# Arginine, aromatic and acidic swaps on a three-helix minibinder against ChpT

The target is the C-terminal domain-containing protein of the histidine phosphotransferase ChpT, from Alphaproteobacteria.

Target sequence: MDVMLHPRVVELIASRICHDLVSPVGAVNNGVELMQELGEDAGDEAIKLISDSAQQASIRLKAFRLSYGAAGTDKNIGFKDIREAFSDLLKAGRVQVEFEPDLGVKFSMPPRGFFKCMLNLLVMAEECNHGEGKITVSALEGNKGIKVLVTGKNPGFREGADAALKGETTPENLDPRSVHAYITGRFAAYFGFDLSWQGQPDFGRVEFQLSFKP

Starting minibinder, the first baseline: MSAIERVARAFRSGSPEEFARALAELQKLPALAREFEEIREKLEELAKQNPKVQQLLEQYSEAFSLFIALLQM

Predicted structure:
């Protein structure tokens, strides 16, 4: 049985999307209300608030369309789109990302779903940093996949996320902290990718590998 | 049969494409789409009075278009 489509999983992902959009959409509305009340006296502060908040909403939406929506398997999506979407997600925070040069050339024609799974893995890796650290993305030997290296003080899975990533958690037992890891593992399995990881907590690192066979 | 039950029956043996469609059917996302549209309407009225708002309207409308695209697939 394929449990990827269980109503609980869909509900948790929808709630995740709504939760992430509440703040930027609300901030746009706050700026609009300020301009309605003060007119010209609202000044450049209201304009900047609306502009910055609309940009934050767009950044989240581009990532959701690629990670959970159909856009992530569009034939026109390339590595550049994943790099930009993920880098934009991180720019306001304390997690840095570095991509090996030429990944776009190395993955010009990957198997279907690879970029969707890559973005889902990168988002999960950021969750493992707990808001601070570095993510380094490089090609595996033979360009048959990527390595995602997570470094920081104490990188590691959020509660329940490692079991969920393995598919060991039933949908009824998923929660907001584990659902993204769950869907990451199920998408990788669906498209036929190998996803593996190993932790070295004493050295402040966790490494993920996402690979395909030619 | 309720919308949730219909969605659940459609989803027992699905694919990522069926997951994307199911995501679009949940009422939480259409309700957020309504909020997006209401704010866009306010920006349209403000843009009639203030040219600086026209660029904001364009920027916000781009976000709204991305959200609608998410709901359509």
């Amino acid at each position: 049985m394929d449990v990827m489509l269980h109503p609980r999983v869909v509900e948790l992902i929808a709630s995740r999307i709504c939760h992430d959009l509440v703040s930027p959409v609300g901030a746009v509305n706050n700026g609009v209300e300020l301009m309605q009340e003060l007119g010209e006296d609202a000044g450049d502060e209201a304009i900047k608030l609306i502009s910055d908040s609309a940009q934050q909403a767009s950044i989240r939406l581009k990532a959701f369309r690629l990670s959970y929506g159909a856009a992530g398997t569009d034939k026109n999506i390339g590595f550049k789109d994943i790099r930009e979407a993920f880098s934009d997600l991180l720019k306001a925070g304390r997690v840095q990302v570095e991509f090996e040069p030429d990944l776009g050339v190395k993955f010009s024609m990957p198997p279907r779903g690879f970029f969707k799974c890559m973005l889902n893995l990168l988002v999960m890796a950021e969750e493992c940093n707990h808001g601070e650290g570095k993510i380094t993305v490089s090609a595996l030997e033979g360009n048959k996949g990527i390595k995602v290296l997570v470094t920081g003080k104490n990188p590691g899975f959020r509660e329940g996320a490692d079991a969920a990533l393995k598919g060991e958690t039933t949908p009824e037992n998923l929660d907001p902290r584990s659902v993204h890891a769950y869907i990451t593992g199920r998408f990788a399995a669906y498209f036929g990718f190998d996803l593996s990881w190993q932790g070295q907590p004493d050295f402040g690192r966790v490494e993920f590998q996402l690979s395909f066979k030619p | 049969m309720s919308a949730i039950e219909r969605v659940a029956r459609a989803f027992r043996s699905g694919s990522p494409e069926e997951f994307a469609r199911a995501l679009a059917e949940l009422q939480k996302l259409p309700a957020l789409a309504r909020e997006f549209e209401e704010i866009r309407e306010k920006l349209e009225e403000l843009a009639k009075q203030n040219p600086k708002v026209q660029q904001l309207l364009e920027q916000y409308s781009e976000a709204f278009s991305l959200f609608i695209a998410l709901l359509q697939m």

Every structure and every outcome described here was computed by a model; nothing was measured in a lab.

## Glutamate 17 to leucine, leucine 29 to tyrosine

This variant carried two mutations in the binder's helix 2, and its predicted affinity decreased sharply. In the baseline, Glu17 formed a salt bridge with the target's Arg112, while Leu29 only grazed the target's Ala14, Ile17 and Cys18. With both changes the model could no longer place the binder reliably, so the new contacts are unknown. Leucine has no charge to offer Arg112, which may be part of the problem, but the two mutations weren't separated. The baseline was unchanged.

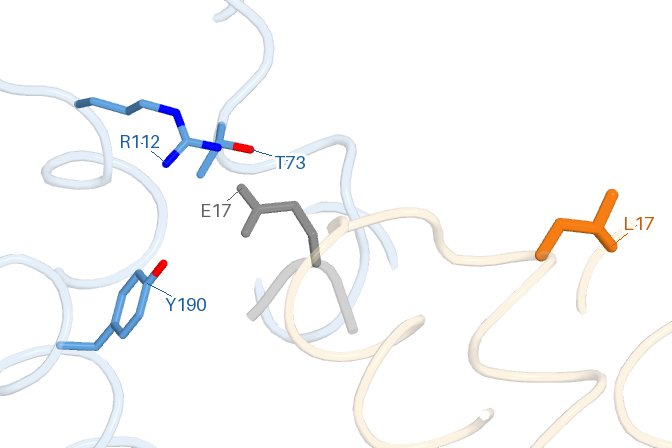
Glutamate 17 to leucine, modelled on the earlier design's pose, with the old side chain in gray, the new one in orange and the target's Thr73, Arg112 and Tyr190 in blue. In every panel, a dashed line is a polar contact in that particular model; the text counts only contacts that most of the models share.

## Alanine 20 to isoleucine, phenylalanine 67 to leucine

Together, these mutations were predicted to destabilize the complex by a large margin. Ala20, in helix 2, sat against the target's Gly69. Phe67, in helix 3, packed on the target's Leu21 and Leu61. The variant gave no trustworthy pose to compare. Leucine is still hydrophobic but lacks the aromatic ring, and isoleucine is bulkier than alanine; either could have hurt. Neither mutation was kept.

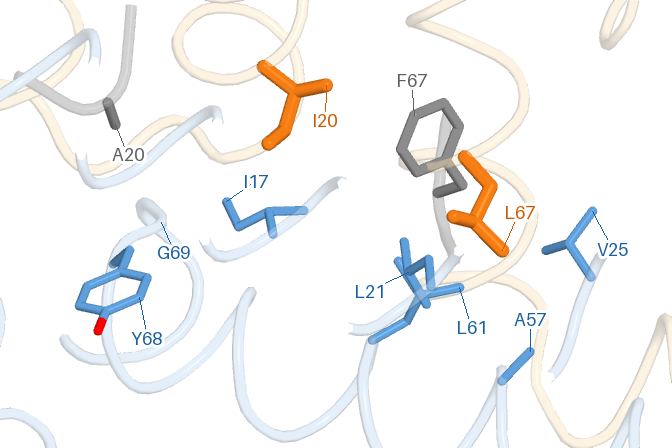
Phenylalanine 67 to leucine and alanine 20 to isoleucine, modelled on the earlier pose, near the target's Ile17, Leu21, Val25, Ala57, Leu61, Tyr68 and Gly69.

## Serine 15 to threonine, leucine 70 to arginine

Predicted affinity fell a long way with this pair. Ser15, in the loop before helix 2, touched the target's Tyr190, and Leu70, near the end of helix 3, packed on the target's Ile17, Phe64 and Arg65. The model lost confidence in how the variant docks. A plausible reason is that arginine brings a positive charge to a spot that already holds the target's Arg65, and gives up a greasy side chain that suited Ile17 and Phe64. The baseline stood.

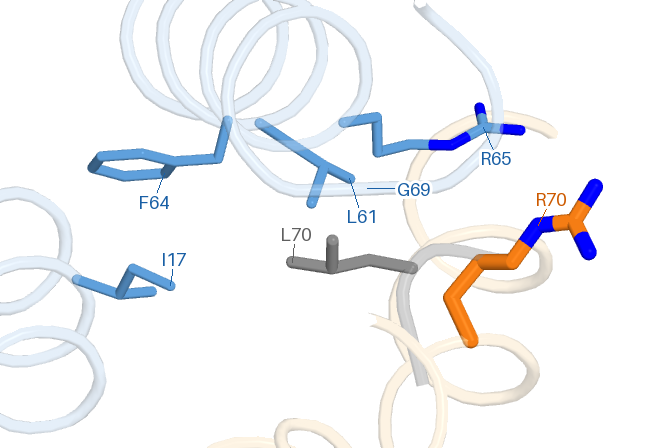
Leucine 70 to arginine, with the target's Ile17, Leu61, Phe64, Arg65 and Gly69.

## Phenylalanine 36 to leucine, leucine 66 to phenylalanine

Here an aromatic was removed from helix 2 and another added in helix 3, and the complex was predicted to be strongly destabilized. Phe36 had packed on the target's Val25; Leu66 had packed on the target's Ser58, Leu61, Lys62 and Arg65. No dependable pose came back. All the side chains involved are hydrophobic, so polarity can't be the issue; a mismatch of size or shape is possible, at one position or both. The baseline carried on as before.

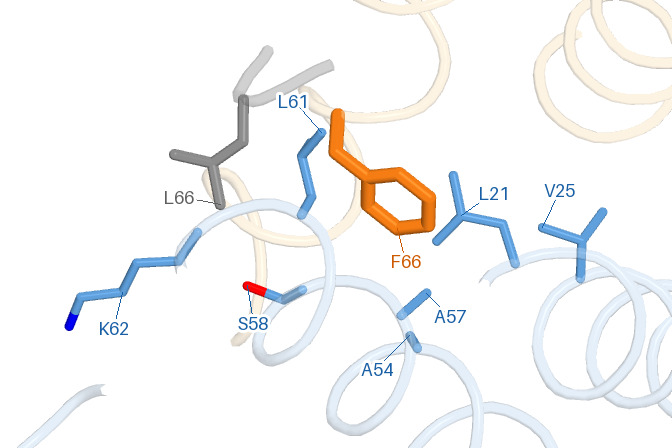
Leucine 66 to phenylalanine, with the target's Leu21, Val25, Ala54, Ala57, Ser58, Leu61 and Lys62.

## Lysine 28 to glutamine, leucine 56 to aspartate

The model scored this variant as a much weaker binder, even though it placed it with confidence. Lys28, in helix 2, had made only slight contact with the target's Glu11, Ser15 and Cys18; as glutamine, its side chain hydrogen-bonded to the backbone of the target's Ser15. Leu56, in helix 3, had packed on the target's Ile47, Ile50 and Ser51; as aspartate it lost Ile47. Nearby, Gln59 also lost its hydrogen bond to the Ser51 backbone. A charged side chain against isoleucines is the likelier cost, though the pair was tested together. Neither mutation was adopted.

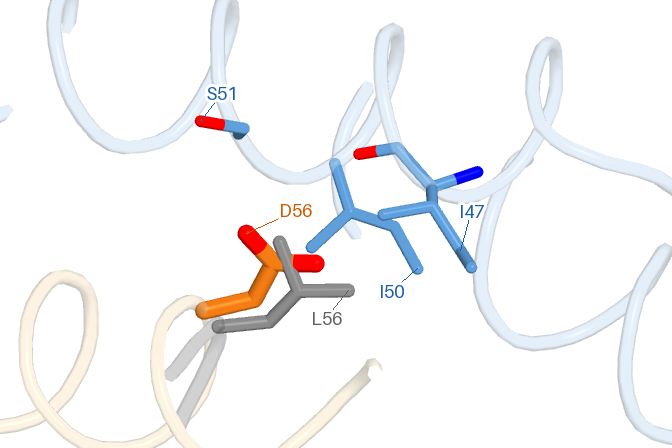
Leucine 56 to aspartate, with the target's Ile47, Ile50 and Ser51.

## Lysine 42 to isoleucine, alanine 63 to tryptophan

Predicted affinity dropped steeply again. Lys42, in helix 2, hydrogen-bonded to the target's Asn29 and packed on Val32. Ala63, in helix 3, lay against the target's Ser58. The variant had no reliable predicted pose. Tryptophan is far larger than alanine and may simply not fit there, while isoleucine can't replace lysine's hydrogen bond. The test doesn't say which mattered more, and the baseline kept both original residues.

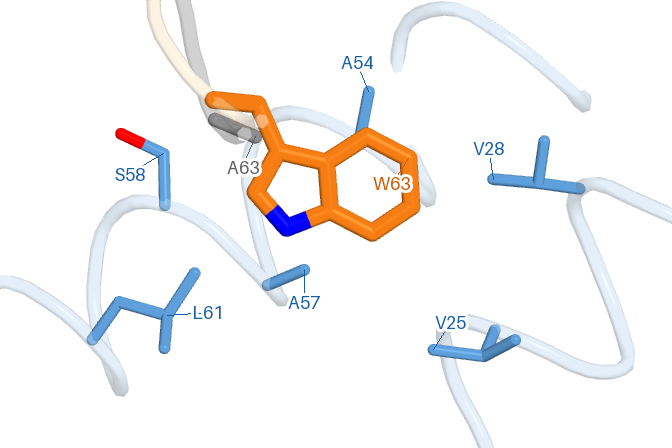
Alanine 63 to tryptophan, with the target's Val25, Val28, Ala54, Ala57, Ser58 and Leu61.

## Valine 53 to leucine, leucine 56 to methionine

Swapping one hydrophobic for another at two helix 3 positions was also predicted to destabilize the complex severely. Val53 had packed on the target's Met35, and Leu56 on Ile47, Ile50 and Ser51. The new arrangement couldn't be modelled with confidence. Since greasy character was kept throughout, the result hints that shape matters here, but the contacts don't prove it. The baseline retained Val53 and Leu56.

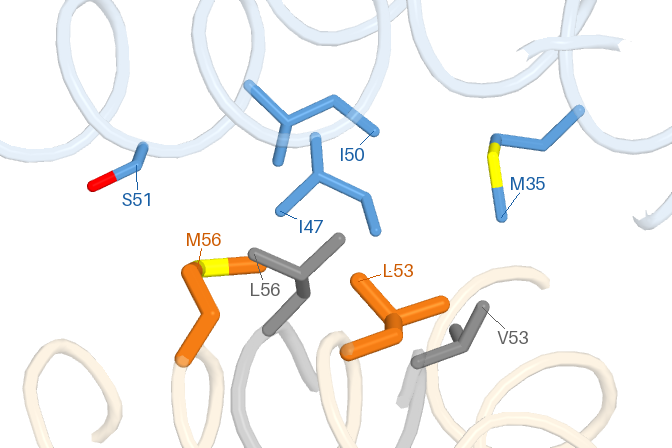
Leucine 56 to methionine and valine 53 to leucine, with the target's Met35, Ile47, Ile50 and Ser51.

## Alanine 22 to leucine, leucine 70 to arginine

Arginine 70 came back with a different partner, and predicted affinity again decreased greatly. Ala22, in helix 2, had packed on the target's Val10; Leu70 had its contacts with Ile17, Phe64 and Arg65. As before, no credible pose emerged. The shared mutation makes the clash of like charges near Arg65 a more tempting explanation, although arginine 70 was never tried alone. The baseline did not move.

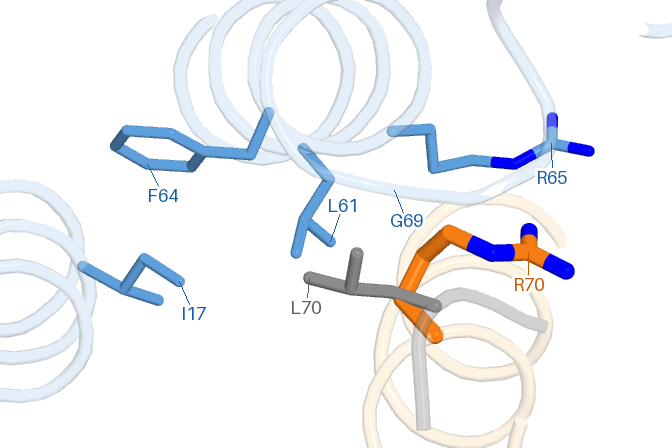
Leucine 70 to arginine in this second pairing, with the target's Ile17, Leu61, Phe64, Arg65 and Gly69.

## Leucine 43 to isoleucine, leucine 66 to aspartate

This variant was predicted to bind less well than the baseline, a clear loss but not among the largest. Residue 43, in helix 2, packed on the target's Val32 both before and after. At residue 66, aspartate gained a salt bridge with the target's Arg65 but gave up Ser58, Leu61 and Lys62. One new charge pair probably didn't repay that lost packing. Both leucines stayed in the baseline.

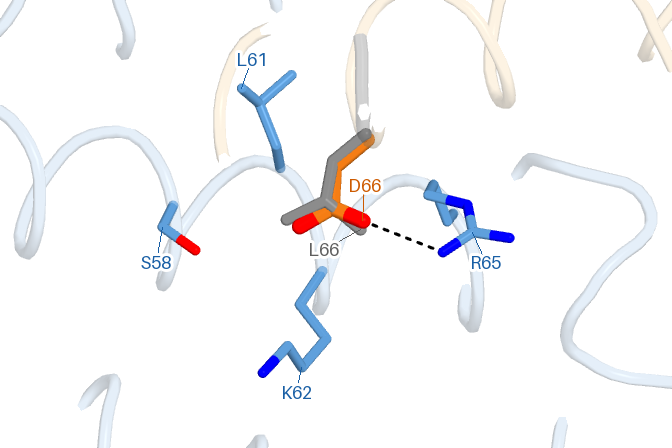
Leucine 66 to aspartate, with the target's Ser58, Leu61, Lys62 and Arg65.

## Glycine 14 to serine, glutamate 18 to phenylalanine

Predicted affinity increased, and both mutations entered the baseline. Gly14, in the loop before helix 2, had made only faint contacts; Ser14 packed on the target's Pro7. Glu18, at the start of helix 2, had merely brushed Leu5, whereas Phe18 packed on the target's Pro7, Arg8 and Glu172. The binder's Arg21 also formed a salt bridge with the target's Glu11, while Glu17 lost its own with Arg112. A large aromatic offers more surface than glutamate did, which may explain the gain, but the serine could share in it.

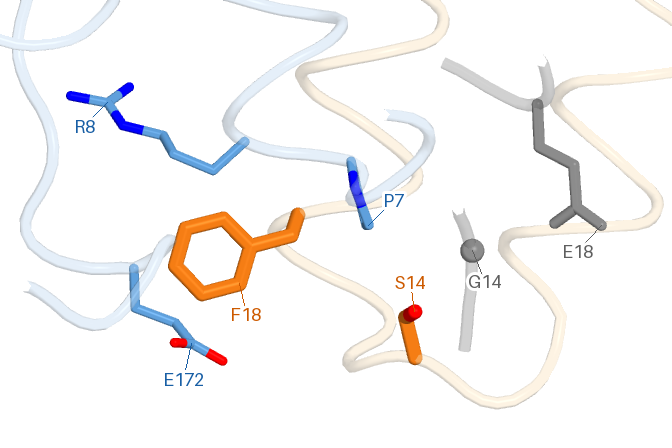
Glutamate 18 to phenylalanine and glycine 14 to serine, with the old binder laid onto the new pose, near the target's Pro7, Arg8 and Glu172.

## Alanine 63 to valine, phenylalanine 67 to methionine

Measured against the new baseline, this helix 3 pair was predicted to destabilize the complex. Val63 packed on the target's Ala54 instead of Ser58, and Met67 kept Leu61 but lost Leu21. Leu66 also let go of Arg65. Methionine has no ring to fill the space phenylalanine did, a reasonable but unisolated cause. Ala63 and Phe67 remained.

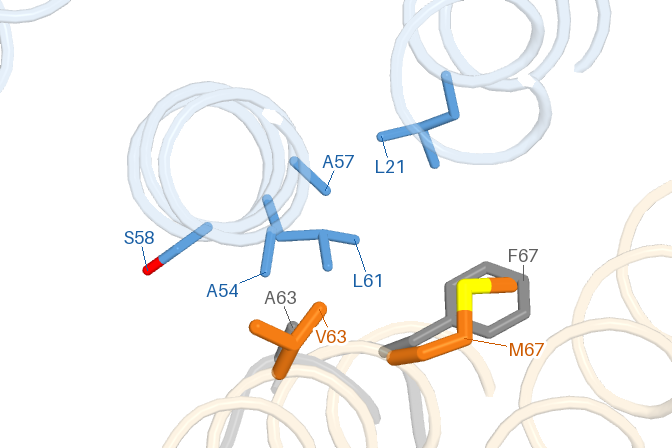
Alanine 63 to valine and phenylalanine 67 to methionine, with the target's Leu21, Ala54, Ala57, Ser58 and Leu61.

## Phenylalanine 67 to methionine, alanine 69 to glutamate

With a different partner, methionine 67 left predicted affinity about level, so the baseline stayed put. Met67 again lost Leu21 and held on to Leu61. Ala69, also in helix 3, had packed on the target's Arg65; Glu69 did so too and added a salt bridge with it. That opposite charge may have offset the loss at residue 67, though no variant tested it separately.

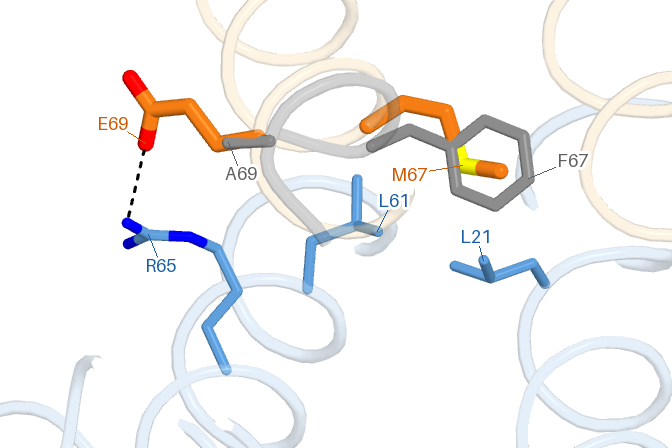
Phenylalanine 67 to methionine and alanine 69 to glutamate, with the target's Leu21, Leu61 and Arg65.

## Glutamate 35 to tryptophan, methionine 73 to glutamate

This variant was predicted to be far weaker, despite gaining contacts. In helix 2, Trp35 kept Val25 and added the target's Gly26 and Asn29. At the C-terminal end, Met73 had packed on Tyr68 and Gly69; Glu73 lost Tyr68 but reached Gly69, Ala70 and Arg65, the last through a salt bridge. Leu66 lost its packing on Arg65. The contact list doesn't explain so large a drop. Both mutations were dropped.

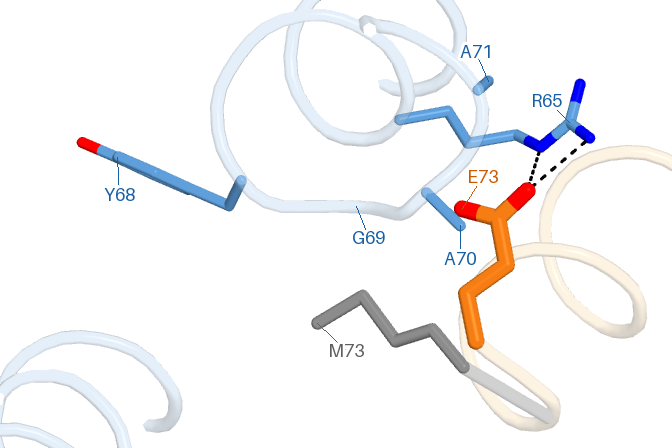
Methionine 73 to glutamate, with the target's Arg65, Tyr68, Gly69, Ala70 and Ala71.

## Leucine 26 to isoleucine, glutamine 59 to tyrosine

A large fall in predicted affinity followed. Residue 26, in helix 2, packed on the target's Val10 in either form. Gln59, in helix 3, had hydrogen-bonded to both the side chain and the backbone of the target's Ser51 and packed on Ser51 and Ala54; Tyr59 hardly contacted either residue. Losing those polar contacts is the most visible change, so it is the likelier cause. The baseline kept Leu26 and Gln59.

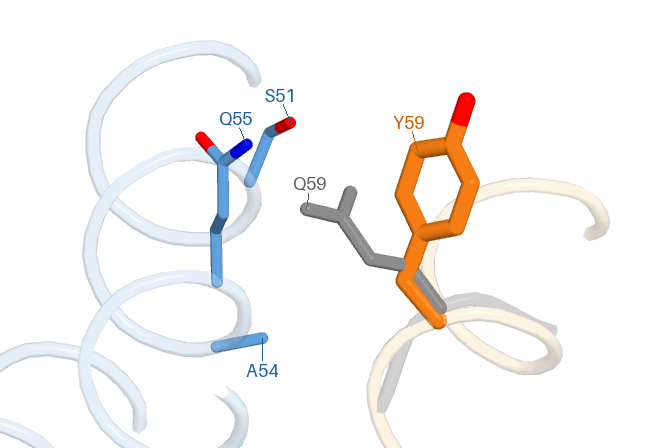
Glutamine 59 to tyrosine, with the target's Ser51, Ala54 and Gln55.

## Alanine 3 to isoleucine, glutamine 59 to glutamate

This pair was predicted to stabilize the complex, and it became part of the baseline. Residue 3, in helix 1, had no lasting contact with the target before or after. Glu59 kept a hydrogen bond to Ser51 but lost the one to its backbone, along with the packing on Ser51 and Ala54; the binder's Tyr60 picked up Ala54. On balance the contacts don't account for the improvement, and either mutation could be responsible.

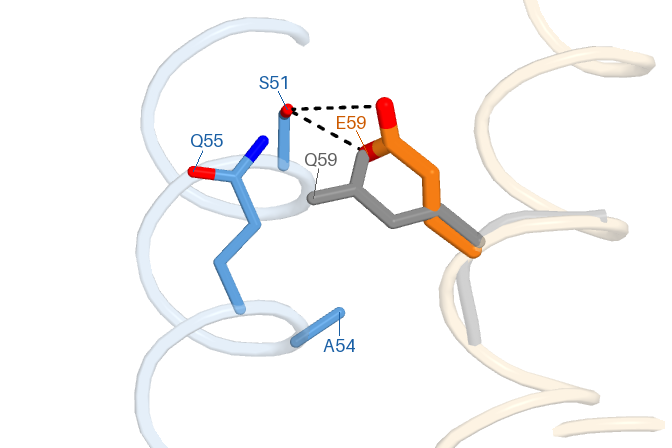
Glutamine 59 to glutamate, with the target's Ser51, Ala54 and Gln55.

## Alanine 10 to serine, phenylalanine 67 to tyrosine

Predicted affinity increased over the baseline, which took on both mutations. Ala10, in helix 1, had only skimmed the target's Leu5; Ser10 packed on it and its side chain hydrogen-bonded to the Leu5 backbone. Tyr67 packed on Leu21 and Leu61, just as Phe67 had. The added hydrogen bond is a sensible explanation, with the aromatic ring preserved at 67, but the two effects weren't split.

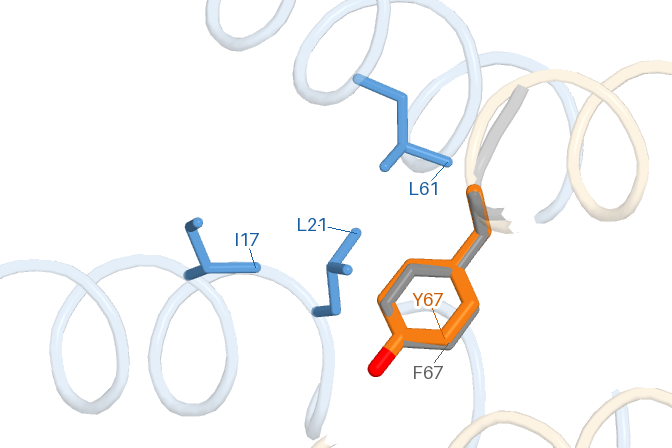
Phenylalanine 67 to tyrosine, with the target's Ile17, Leu21 and Leu61.

## Arginine 9 to glycine, phenylalanine 18 to alanine

Predicted affinity was essentially unchanged, so the baseline was retained. Residue 9, in helix 1, had no steady target contact in either form. Ala18 still packed on the target's Pro7 but lost Arg8 and Glu172. The contacts would suggest a cost that the prediction doesn't show, which leaves the value of Phe18 itself in doubt.

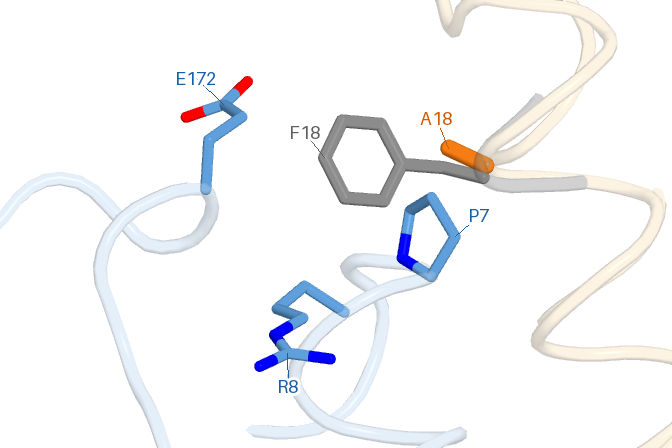
Phenylalanine 18 to alanine, with the target's Pro7, Arg8 and Glu172.

## The final design

The best design was the last baseline: the starting minibinder plus alanine 3 to isoleucine, alanine 10 to serine, glycine 14 to serine, glutamate 18 to phenylalanine, glutamine 59 to glutamate and phenylalanine 67 to tyrosine. Its predicted affinity was far higher than the starting design's, and its pose was modelled with confidence.

Final sequence: MSIIERVARSFRSSSPEFFARALAELQKLPALAREFEEIREKLEELAKQNPKVQQLLEEYSEAFSLYIALLQM

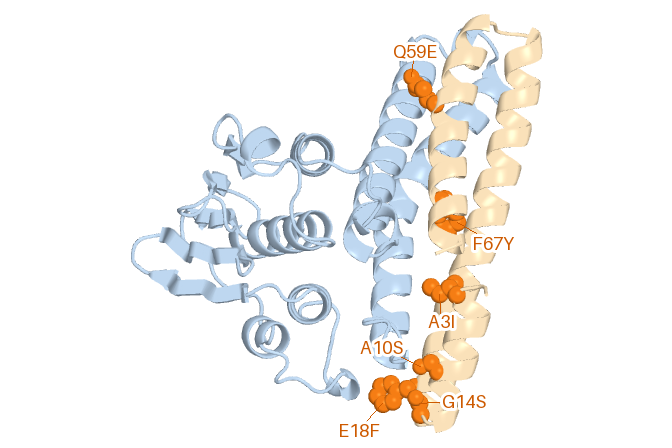
The whole final complex, with the target in pale blue, the binder in pale orange and the side chains that differ from the start as orange spheres.

## What this target wants from a binder

The predictions favor a hydrophobic helix 3. Leu56 faces the target's Ile47 and Ile50, Leu66 faces Leu61, and Leu70 faces Ile17 and Phe64. Every replacement tried at these three positions was in a losing variant, whether charged or hydrophobic, so they are best left as leucine. Arginine at 70, beside the target's Arg65, looks especially unwise.

Position 67 seems to want an aromatic against Leu21 and Leu61: tyrosine appeared in an improved variant, leucine in a much weaker one, and methionine ranged from worse to about even. Position 63 looks best small, since valine and tryptophan both came with losses. At 59, facing Ser51, a polar or acidic side chain is favored over tyrosine.

At the other end, the predictions favor serines at 10 and 14, near the target's Leu5 and Pro7. Phenylalanine 18 arrived with a gain, yet alanine did about as well there later, so that position appears tolerant. Because the mutations were always made in pairs, each of these preferences is a lead to test singly, not a settled rule.